Target, a heme-binding protein from Sphingobacteriaceae: MTGLAIALLILQFFQPSLNRSDELSAAHIENVYVLPENVKAILVQSCYDCHSNNTRYPWYSRIQPGAWFMAKHIQHGKAEVNFSDFGEYSVRRRRSKFRAMSGQIKNGEMPLWSYTLMHHHAVLSTEDKHILMDWFGRMEDSIK

Starting minibinder: FLIFLVKMEMIQSKRMVQRIQRQLEEEEDEEEIEEKQEHIQRIQQYIQDLQKFLNFLFYLIHQ

A model of the two together, with the target as the first chain:
Amino acid sequence: MTGLAIALLILQFFQPSLNRSDELSAAHIENVYVLPENVKAILVQSCYDCHSNNTRYPWYSRIQPGAWFMAKHIQHGKAEVNFSDFGEYSVRRRRSKFRAMSGQIKNGEMPLWSYTLMHHHAVLSTEDKHILMDWFGRMEDSIK
Amino acid sequence: FLIFLVKMEMIQSKRMVQRIQRQLEEEEDEEEIEEKQEHIQRIQQYIQDLQKFLNFLFYLIHQ
Repeated sequence: MTGLAIALLILQFFQPSLNRSDELSAAHIENVYVLPENVKAILVQSCYDCHSNNTRYPWYSRIQPGAWFMAKHIQHGKAEVNFSDFGEYSVRRRRSKFRAMSGQIKNGEMPLWSYTLMHHHAVLSTEDKHILMDWFGRMEDSIK
Repeated sequence: FLIFLVKMEMIQSKRMVQRIQRQLEEEEDEEEIEEKQEHIQRIQQYIQDLQKFLNFLFYLIHQ
């Protein structure tokens, strides 16, 4: 017990960098496309924390080892798609990402279980899934 | 509890690798293929780090 407590205390001194930006990028998906308000609201609530350059940090997200897990989720999420830099993707890559996002939502693969545990409101309702899948599919079909 | 959370994180990460591997089978864009392969490598490294942390926790509990 004492060894575990000491290890956890020491671990608190090793905090990952916060994922925050004060600037809205010109390449941000909201600056590249006109998003319907319902789509934007869902993305802000359920997706941007791990898929943008600006993450919301509740106080308990800074407690290790949870802070480590969260930093990795953000790293991995941004590597899959970064909505803050979406305009930097080629049109071919944008289509691939819209297709992947639609498929992941359809299969229930996103949002991650651990994320919804910490952000209960990020759970997607059936209607939210239909809204996102419909919009992502339309975007995949229409962008050049 | 902590062990449970680490195990769940490992399972979730392994599922992510499997998903990306399935996406690679259908991906034709060379740049996207390379990015997905690099992403898989990073996730696999994370799983190894989680396993090391889990092993350390088992050691501490069984002392």

Every structure here is predicted, and every outcome comes from scoring a predicted interface rather than from measuring binding.

## Mutant 1

Binder Gln23 grazes target Ala100 and Gln104, while binder His39 lies against target His76, Ala79 and Glu80, hydrogen-bonding to the His76 backbone. What happens with Gln23 to Glu and His39 to Asn?

Prediction: The mutant ranks higher and becomes the incumbent. Asn39 keeps the backbone bond, and Glu23 hydrogen-bonds to target Gln104, despite lying near the target's acidic Glu80 and Glu109. Binder Met16 and Ile20 now meet Glu80. The new bond or the repacking may explain the gain, but neither substitution is tested alone.

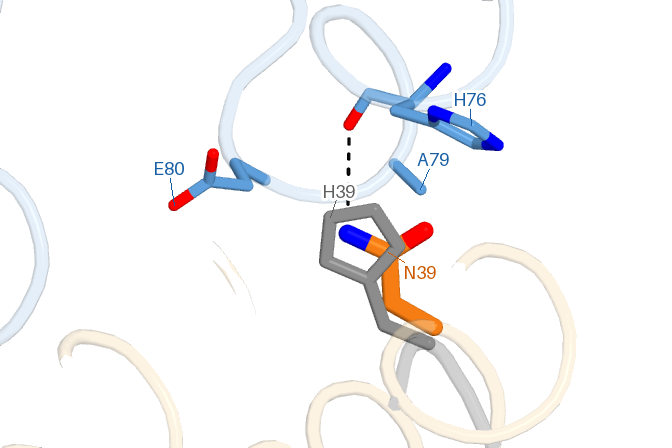
His39 to Asn, with the old side chain gray, the new one orange, and target His76, Ala79 and Glu80 blue. In every panel, a dashed line is a polar contact in that particular model; the text follows the consensus of the predictions, so the two can differ.

## Mutant 2

Binder Arg22 forms a salt bridge with target Glu109, and binder Phe53 rests on target Pro65 and Trp68. How do Arg22 to Lys and Phe53 to Trp fare?

Prediction: The pair is inferior by the score and is dropped. Lys22 finds no lasting partner, and Trp53 only brushes Trp68. The larger ring may fit poorly, though the lost salt bridge could also contribute.

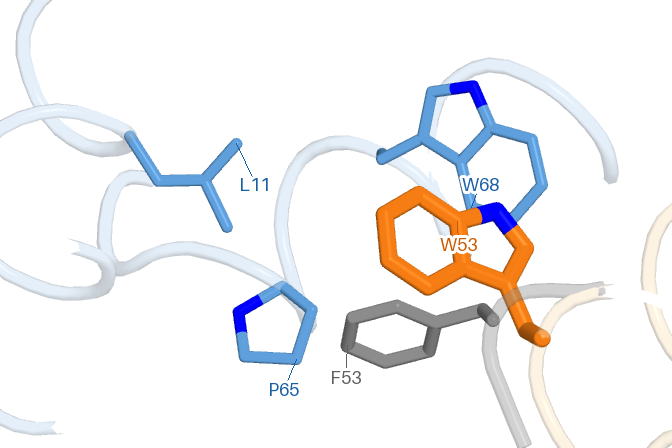
Phe53 to Trp beside target Leu11, Pro65 and Trp68.

## Mutant 3

Binder Leu5 and Leu57 make only glancing contact with target Phe69 and Leu4, respectively. What follows from Leu5 to Ser and Leu57 to Phe?

Prediction: The rank is about the same, so the incumbent stays. Ser5 remains marginal, while Phe57 settles against Leu4. That added hydrophobic contact brings no net gain in this combination.

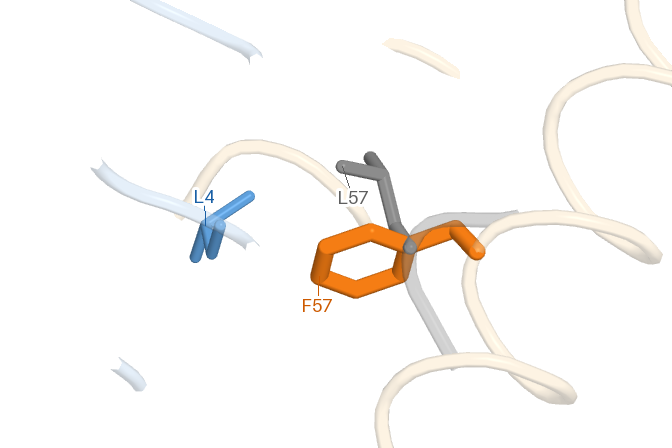
Leu57 to Phe next to target Leu4.

## Mutant 4

On the binder's second helix, Glu35 touches target Ala79 and pairs with target Arg93 and Lys97, and Leu50 sits against target Trp68 and Phe69. What do Glu35 to Asn and Leu50 to Tyr do?

Prediction: Predicted affinity decreases, and neither is kept. Asn35 hydrogen-bonds to the Ala79 backbone but forms no salt bridges. Tyr50 retains the aromatic neighbors and reaches target Lys72. Removing a negative charge from a basic patch is a plausible cost, although tyrosine's bulk may matter too.

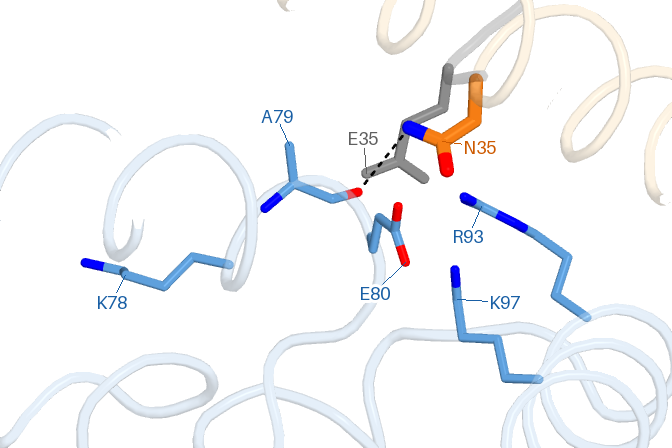
Glu35 to Asn among target Lys78, Ala79, Glu80, Arg93 and Lys97.

## Mutant 5

Binder Met16 leans on target Glu80, while binder Asn39 bonds to the backbone of target His76 and touches target Ala79. What comes of Met16 to Lys and Asn39 to Lys?

Prediction: The mutant ranks far lower and is discarded. Its placement on the target is too uncertain for contacts to be read. Confining long, charged side chains in the interface may cost more in lost hydration than the nearby Glu80 repays.

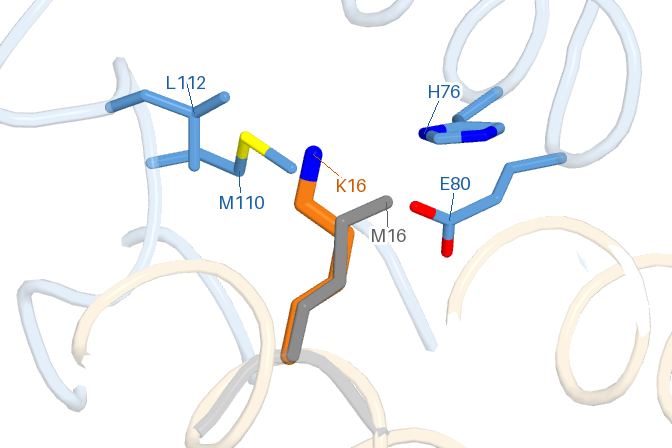
Met16 to Lys, overlaid on the incumbent's pose, with target His76, Glu80, Met110 and Leu112.

## Mutant 6

Ile43, in the binder's second helix, lies against target His76. How does Ile43 to Gln compare?

Prediction: The score is essentially unchanged, and Ile43 stays. Gln43 keeps the contact and adds a hydrogen bond to His76. However, binder Asn39 loses its bond to that residue's backbone, and binder Met16 and Ile20 leave target Glu80, so gains and losses may cancel.

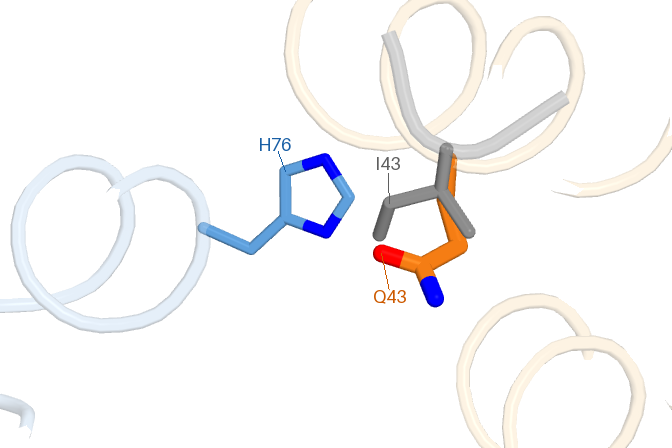
Ile43 to Gln beside target His76.

## Mutant 7

Binder Glu31 lies along target Arg93 and forms a salt bridge with it. What is the effect of Glu31 to Tyr?

Prediction: The substitution is computed to be roughly neutral and is not adopted. Tyr31 still rests on Arg93, without the charge pairing. Binder Glu32 and Glu35 also engage that arginine, which probably makes this bridge dispensable.

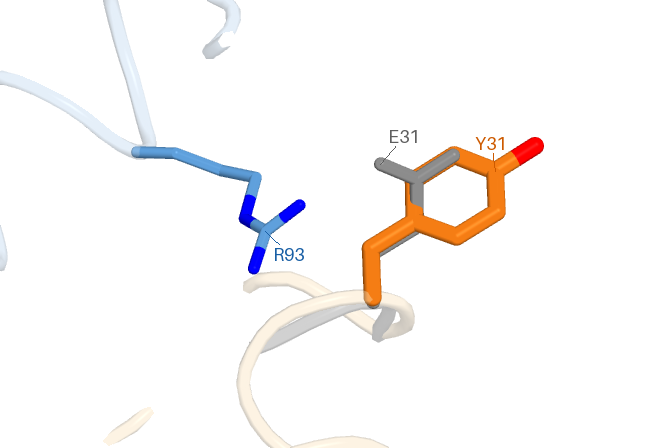
Glu31 to Tyr next to target Arg93.

## Mutant 8

In the binder's loop, Glu27 hydrogen-bonds to target Ser96, and Asp29 nestles against target Arg92 and Arg93. Where do Glu27 to Asp and Asp29 to Lys leave the design?

Prediction: They are computed to be highly unfavorable, and the incumbent stands. No reliable binding arrangement emerges. Repulsion between Lys29 and the target arginines is a likely cause, but shortening residue 27 could add to it.

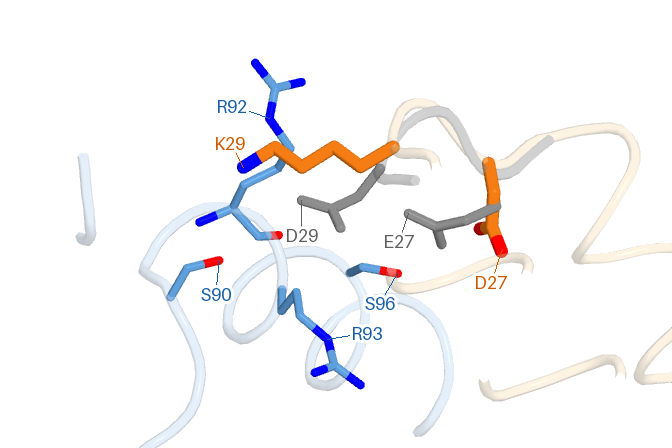
Glu27 to Asp and Asp29 to Lys, overlaid on the incumbent's pose, with target Ser90, Arg92, Arg93 and Ser96.

## Mutant 9

Near the binder's C-terminus, Leu60 covers target Gly3 and Leu4. What does Leu60 to Val change?

Prediction: Predicted affinity holds about level, and Leu60 is retained. Valine reaches the same target residues, suggesting that a smaller aliphatic side chain is enough for this nonpolar spot.

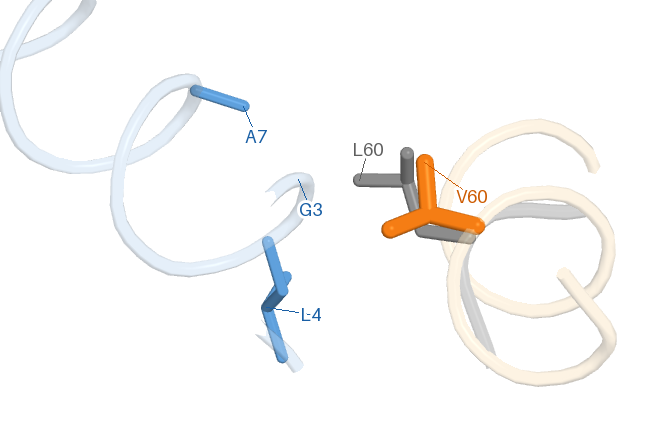
Leu60 to Val with target Gly3, Leu4 and Ala7.

## Mutant 10

Binder Arg19 forms a salt bridge with target Glu80 and touches target Gln104 and Glu109, while binder Glu27 bonds to target Ser96. How do Arg19 to Tyr and Glu27 to Asp rank?

Prediction: They rank lower and are set aside. Asp27 preserves the Ser96 bond. Tyr19 contacts target Gly103, Gln104, Asn107 and Glu109, hydrogen-bonding to the backbone of the first two. Yet the Glu80 bridge is gone, as is the one from binder Arg22 to Glu109. This acidic patch seems to prefer a positive charge, though the substitutions are not separated.

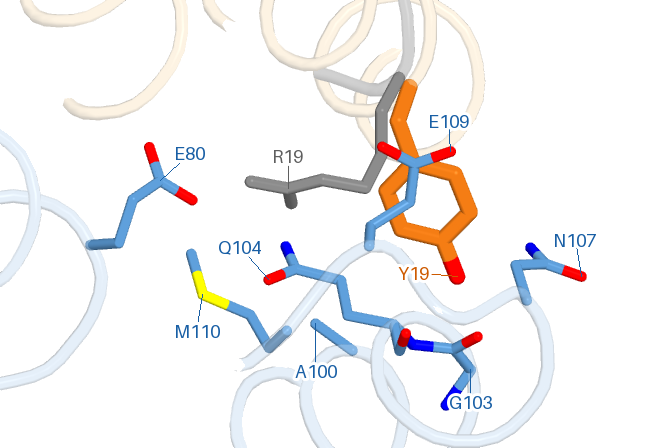
Arg19 to Tyr among target Glu80, Gly103, Gln104, Asn107 and Glu109.

## Mutant 11

Leu5, early in the binder's first helix, scarcely reaches target Phe69. What happens with Leu5 to Arg?

Prediction: Predicted affinity increases, and Arg5 joins the incumbent. It now lies against Phe69, and farther away binder Glu28 gains a backbone hydrogen bond to target Arg92. Arginine's long chain and flat, positive tip suit an aromatic ring, which may explain a gain not seen in the mutant carrying serine here.

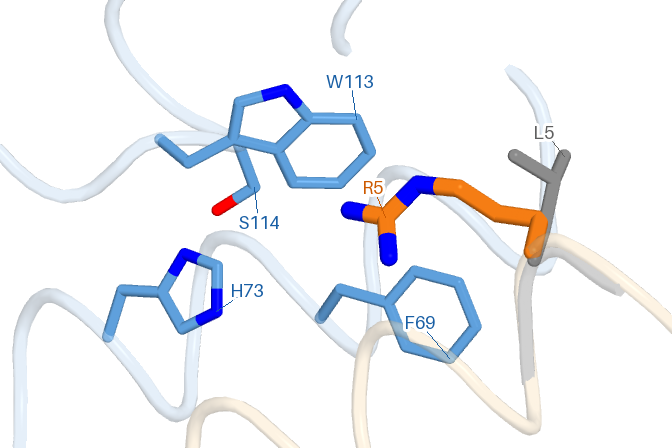
Leu5 to Arg with target Phe69, His73, Trp113 and Ser114.

## Mutant 12

Binder Ile43 contacts target His76, and binder Leu50 sits against target Trp68 and Phe69. What results from Ile43 to Leu and Leu50 to Asn?

Prediction: The mutant is far inferior by the score and is rejected. The modelled complex is too doubtful to show contacts. Since position 43 accepts glutamine, suspicion falls on placing a small, polar asparagine against the aromatic rings, but Leu43 is not cleared.

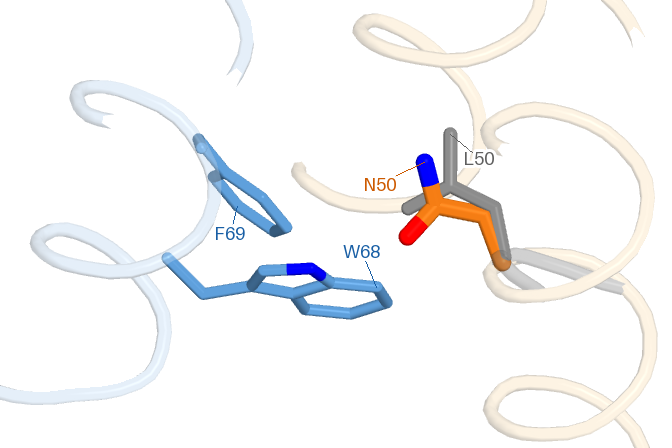
Leu50 to Asn, overlaid on the incumbent's pose, with target Trp68 and Phe69.

## Mutant 13

Binder Glu23 hydrogen-bonds to target Gln104 near target Glu80 and Glu109, and binder Leu60 covers target Gly3 and Leu4. How do Glu23 to Asp and Leu60 to Phe fare?

Prediction: The pair is computed to be unfavorable and is not kept. Asp23 loses the hydrogen bond and only skims target Ala100 and Gln104, while Phe60 keeps leucine's partners. The shorter acid probably lacks the reach, although a cost from the bulkier ring cannot be excluded.

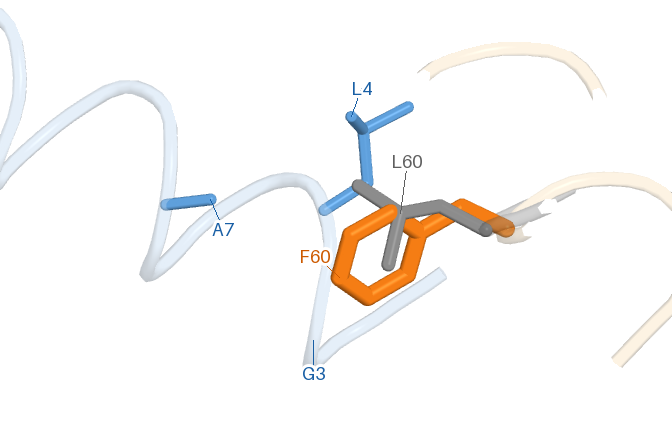
Leu60 to Phe beside target Gly3, Leu4 and Ala7.

## Mutant 14

Binder Arg22 pairs with target Glu109. What does Arg22 to Lys do by itself?

Prediction: The mutant ranks about level with the incumbent, which stays. Lys22 makes no stable contact, but binder Arg19 picks up a salt bridge to Glu109, perhaps compensating. This points to Phe53 to Trp as the likelier liability in mutant 2.

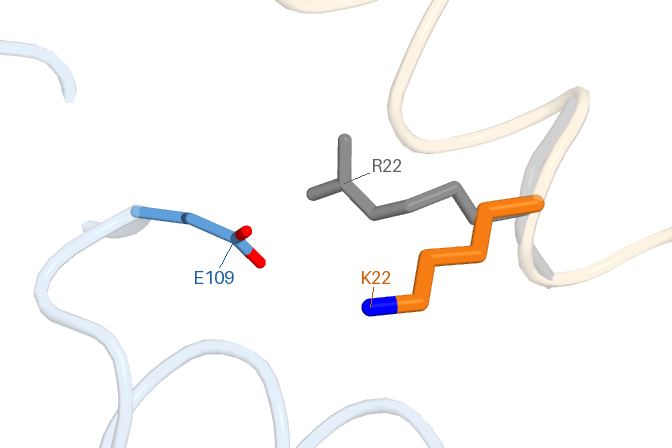
Arg22 to Lys next to target Glu109.

## Mutant 15

Glu28, in the binder's loop, holds target Arg92 through a salt bridge and a backbone hydrogen bond. What follows from Glu28 to Ala?

Prediction: The score hardly moves, and Glu28 remains. Ala28 makes only faint contact with Arg92. The contacts do not explain why this loss costs so little.

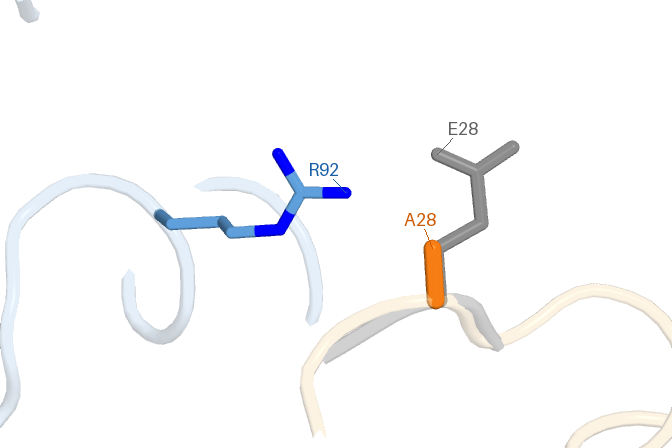
Glu28 to Ala beside target Arg92.

## Mutant 16

Binder Leu2 touches target Pro65, and binder Arg42 lies against target Gln75. What comes of Leu2 to Pro and Arg42 to Glu?

Prediction: The mutant is far superior by the score and becomes the incumbent. Pro2 has no persistent target contact. Glu42 stays against Gln75, hydrogen-bonds to it and forms a salt bridge with target Lys72, while binder Gln12 gains contacts with target Trp113. Reversing the charge beside Lys72 is the likeliest reason, but proline's share is not isolated.

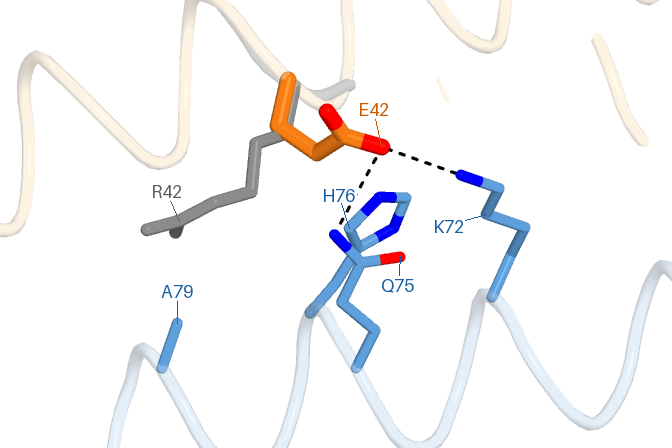
Arg42 to Glu among target Lys72, Gln75, His76 and Ala79.

## Mutant 17

Binder Glu42 engages target Lys72 and Gln75, and its neighbor Ile43 rests on target His76. What is the effect of Glu42 to Ala and Ile43 to Arg?

Prediction: Predicted affinity decreases sharply, so the incumbent is unchanged. The binder cannot be placed with confidence. Alanine cannot form glutamate's salt bridge, and Arg43 may crowd His76 or repel Lys72; either substitution could be responsible.

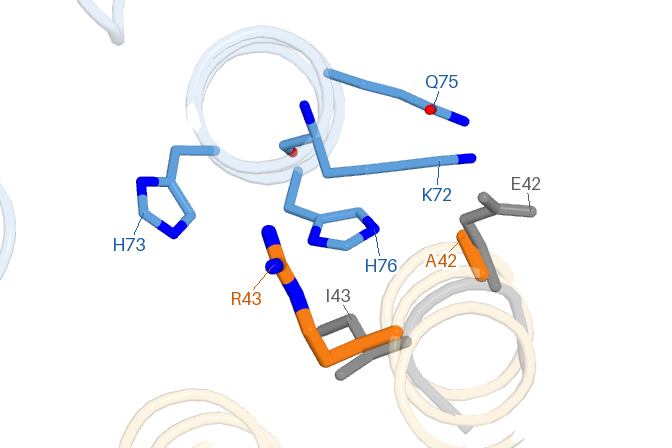
Glu42 to Ala and Ile43 to Arg, overlaid on the incumbent's pose, with target Lys72, His73, Gln75 and His76.

## Mutant 18

Binder Met16 lies against target His76 and Glu80. How does Met16 to Leu compare?

Prediction: The two are comparable by the score, and Met16 is kept. Leu16 only grazes target Glu80 and Met110, and binder Glu42 loses its hydrogen bond to target Gln75. Methionine's particular contacts therefore seem inessential.

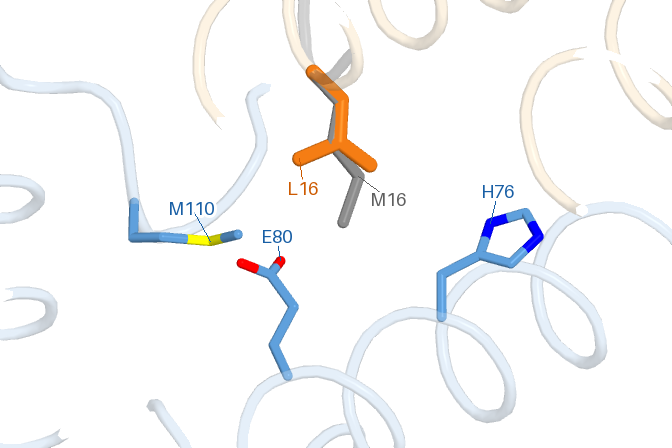
Met16 to Leu with target His76, Glu80 and Met110.

## What this target wants

The best design overall is mutant 16, which ranks far higher than the start and has a confidently predicted interface. It carries Leu2 to Pro, Leu5 to Arg, Gln23 to Glu, His39 to Asn and Arg42 to Glu.

Final sequence: FPIFRVKMEMIQSKRMVQRIQRELEEEEDEEEIEEKQENIQEIQQYIQDLQKFLNFLFYLIHQ

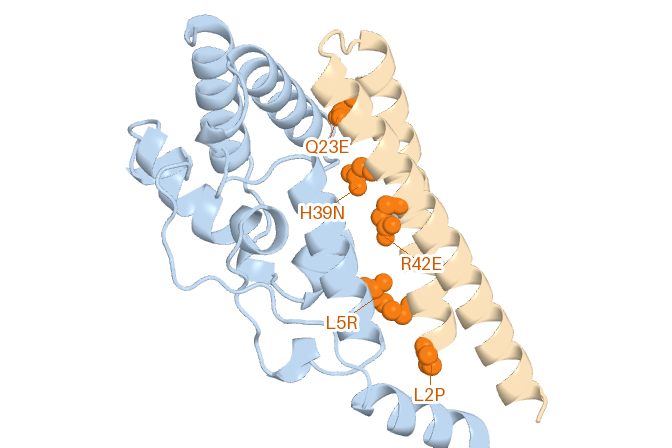
The whole final complex, with the target pale blue, the binder pale orange and side chains that differ from the start as orange spheres.

The predictions favor charges matched to each patch. Binder Glu42 meets target Lys72, binder acids at 29, 32 and 35 face target Arg92, Arg93 and Lys97, and binder Arg19 pairs with target Glu80. They also favor a design in which binder Glu23 reaches target Gln104 and a compact binder Asn39 bonds to the target's His76 backbone.

Around target Trp68 and Phe69, the favored binder residues are Leu50, Phe53 and Arg5, the last being the only gain traced to a single substitution. Binder Met8, Glu9, Gln12, Tyr46, Asp49 and Phe56 also line the interface but are untested. Binder positions 16, 22, 28, 31, 43 and 60 each tolerate a single substitution without benefit.

The predictions disfavor mutants that add positive charge at binder position 29, at 43, or at 16 and 39 together. They also disfavor those that remove the charge at 19, 35 or 42, shorten Glu23, enlarge Phe53, or put asparagine or tyrosine at 50. Each warning comes from paired substitutions, so the blame on any one residue remains an inference.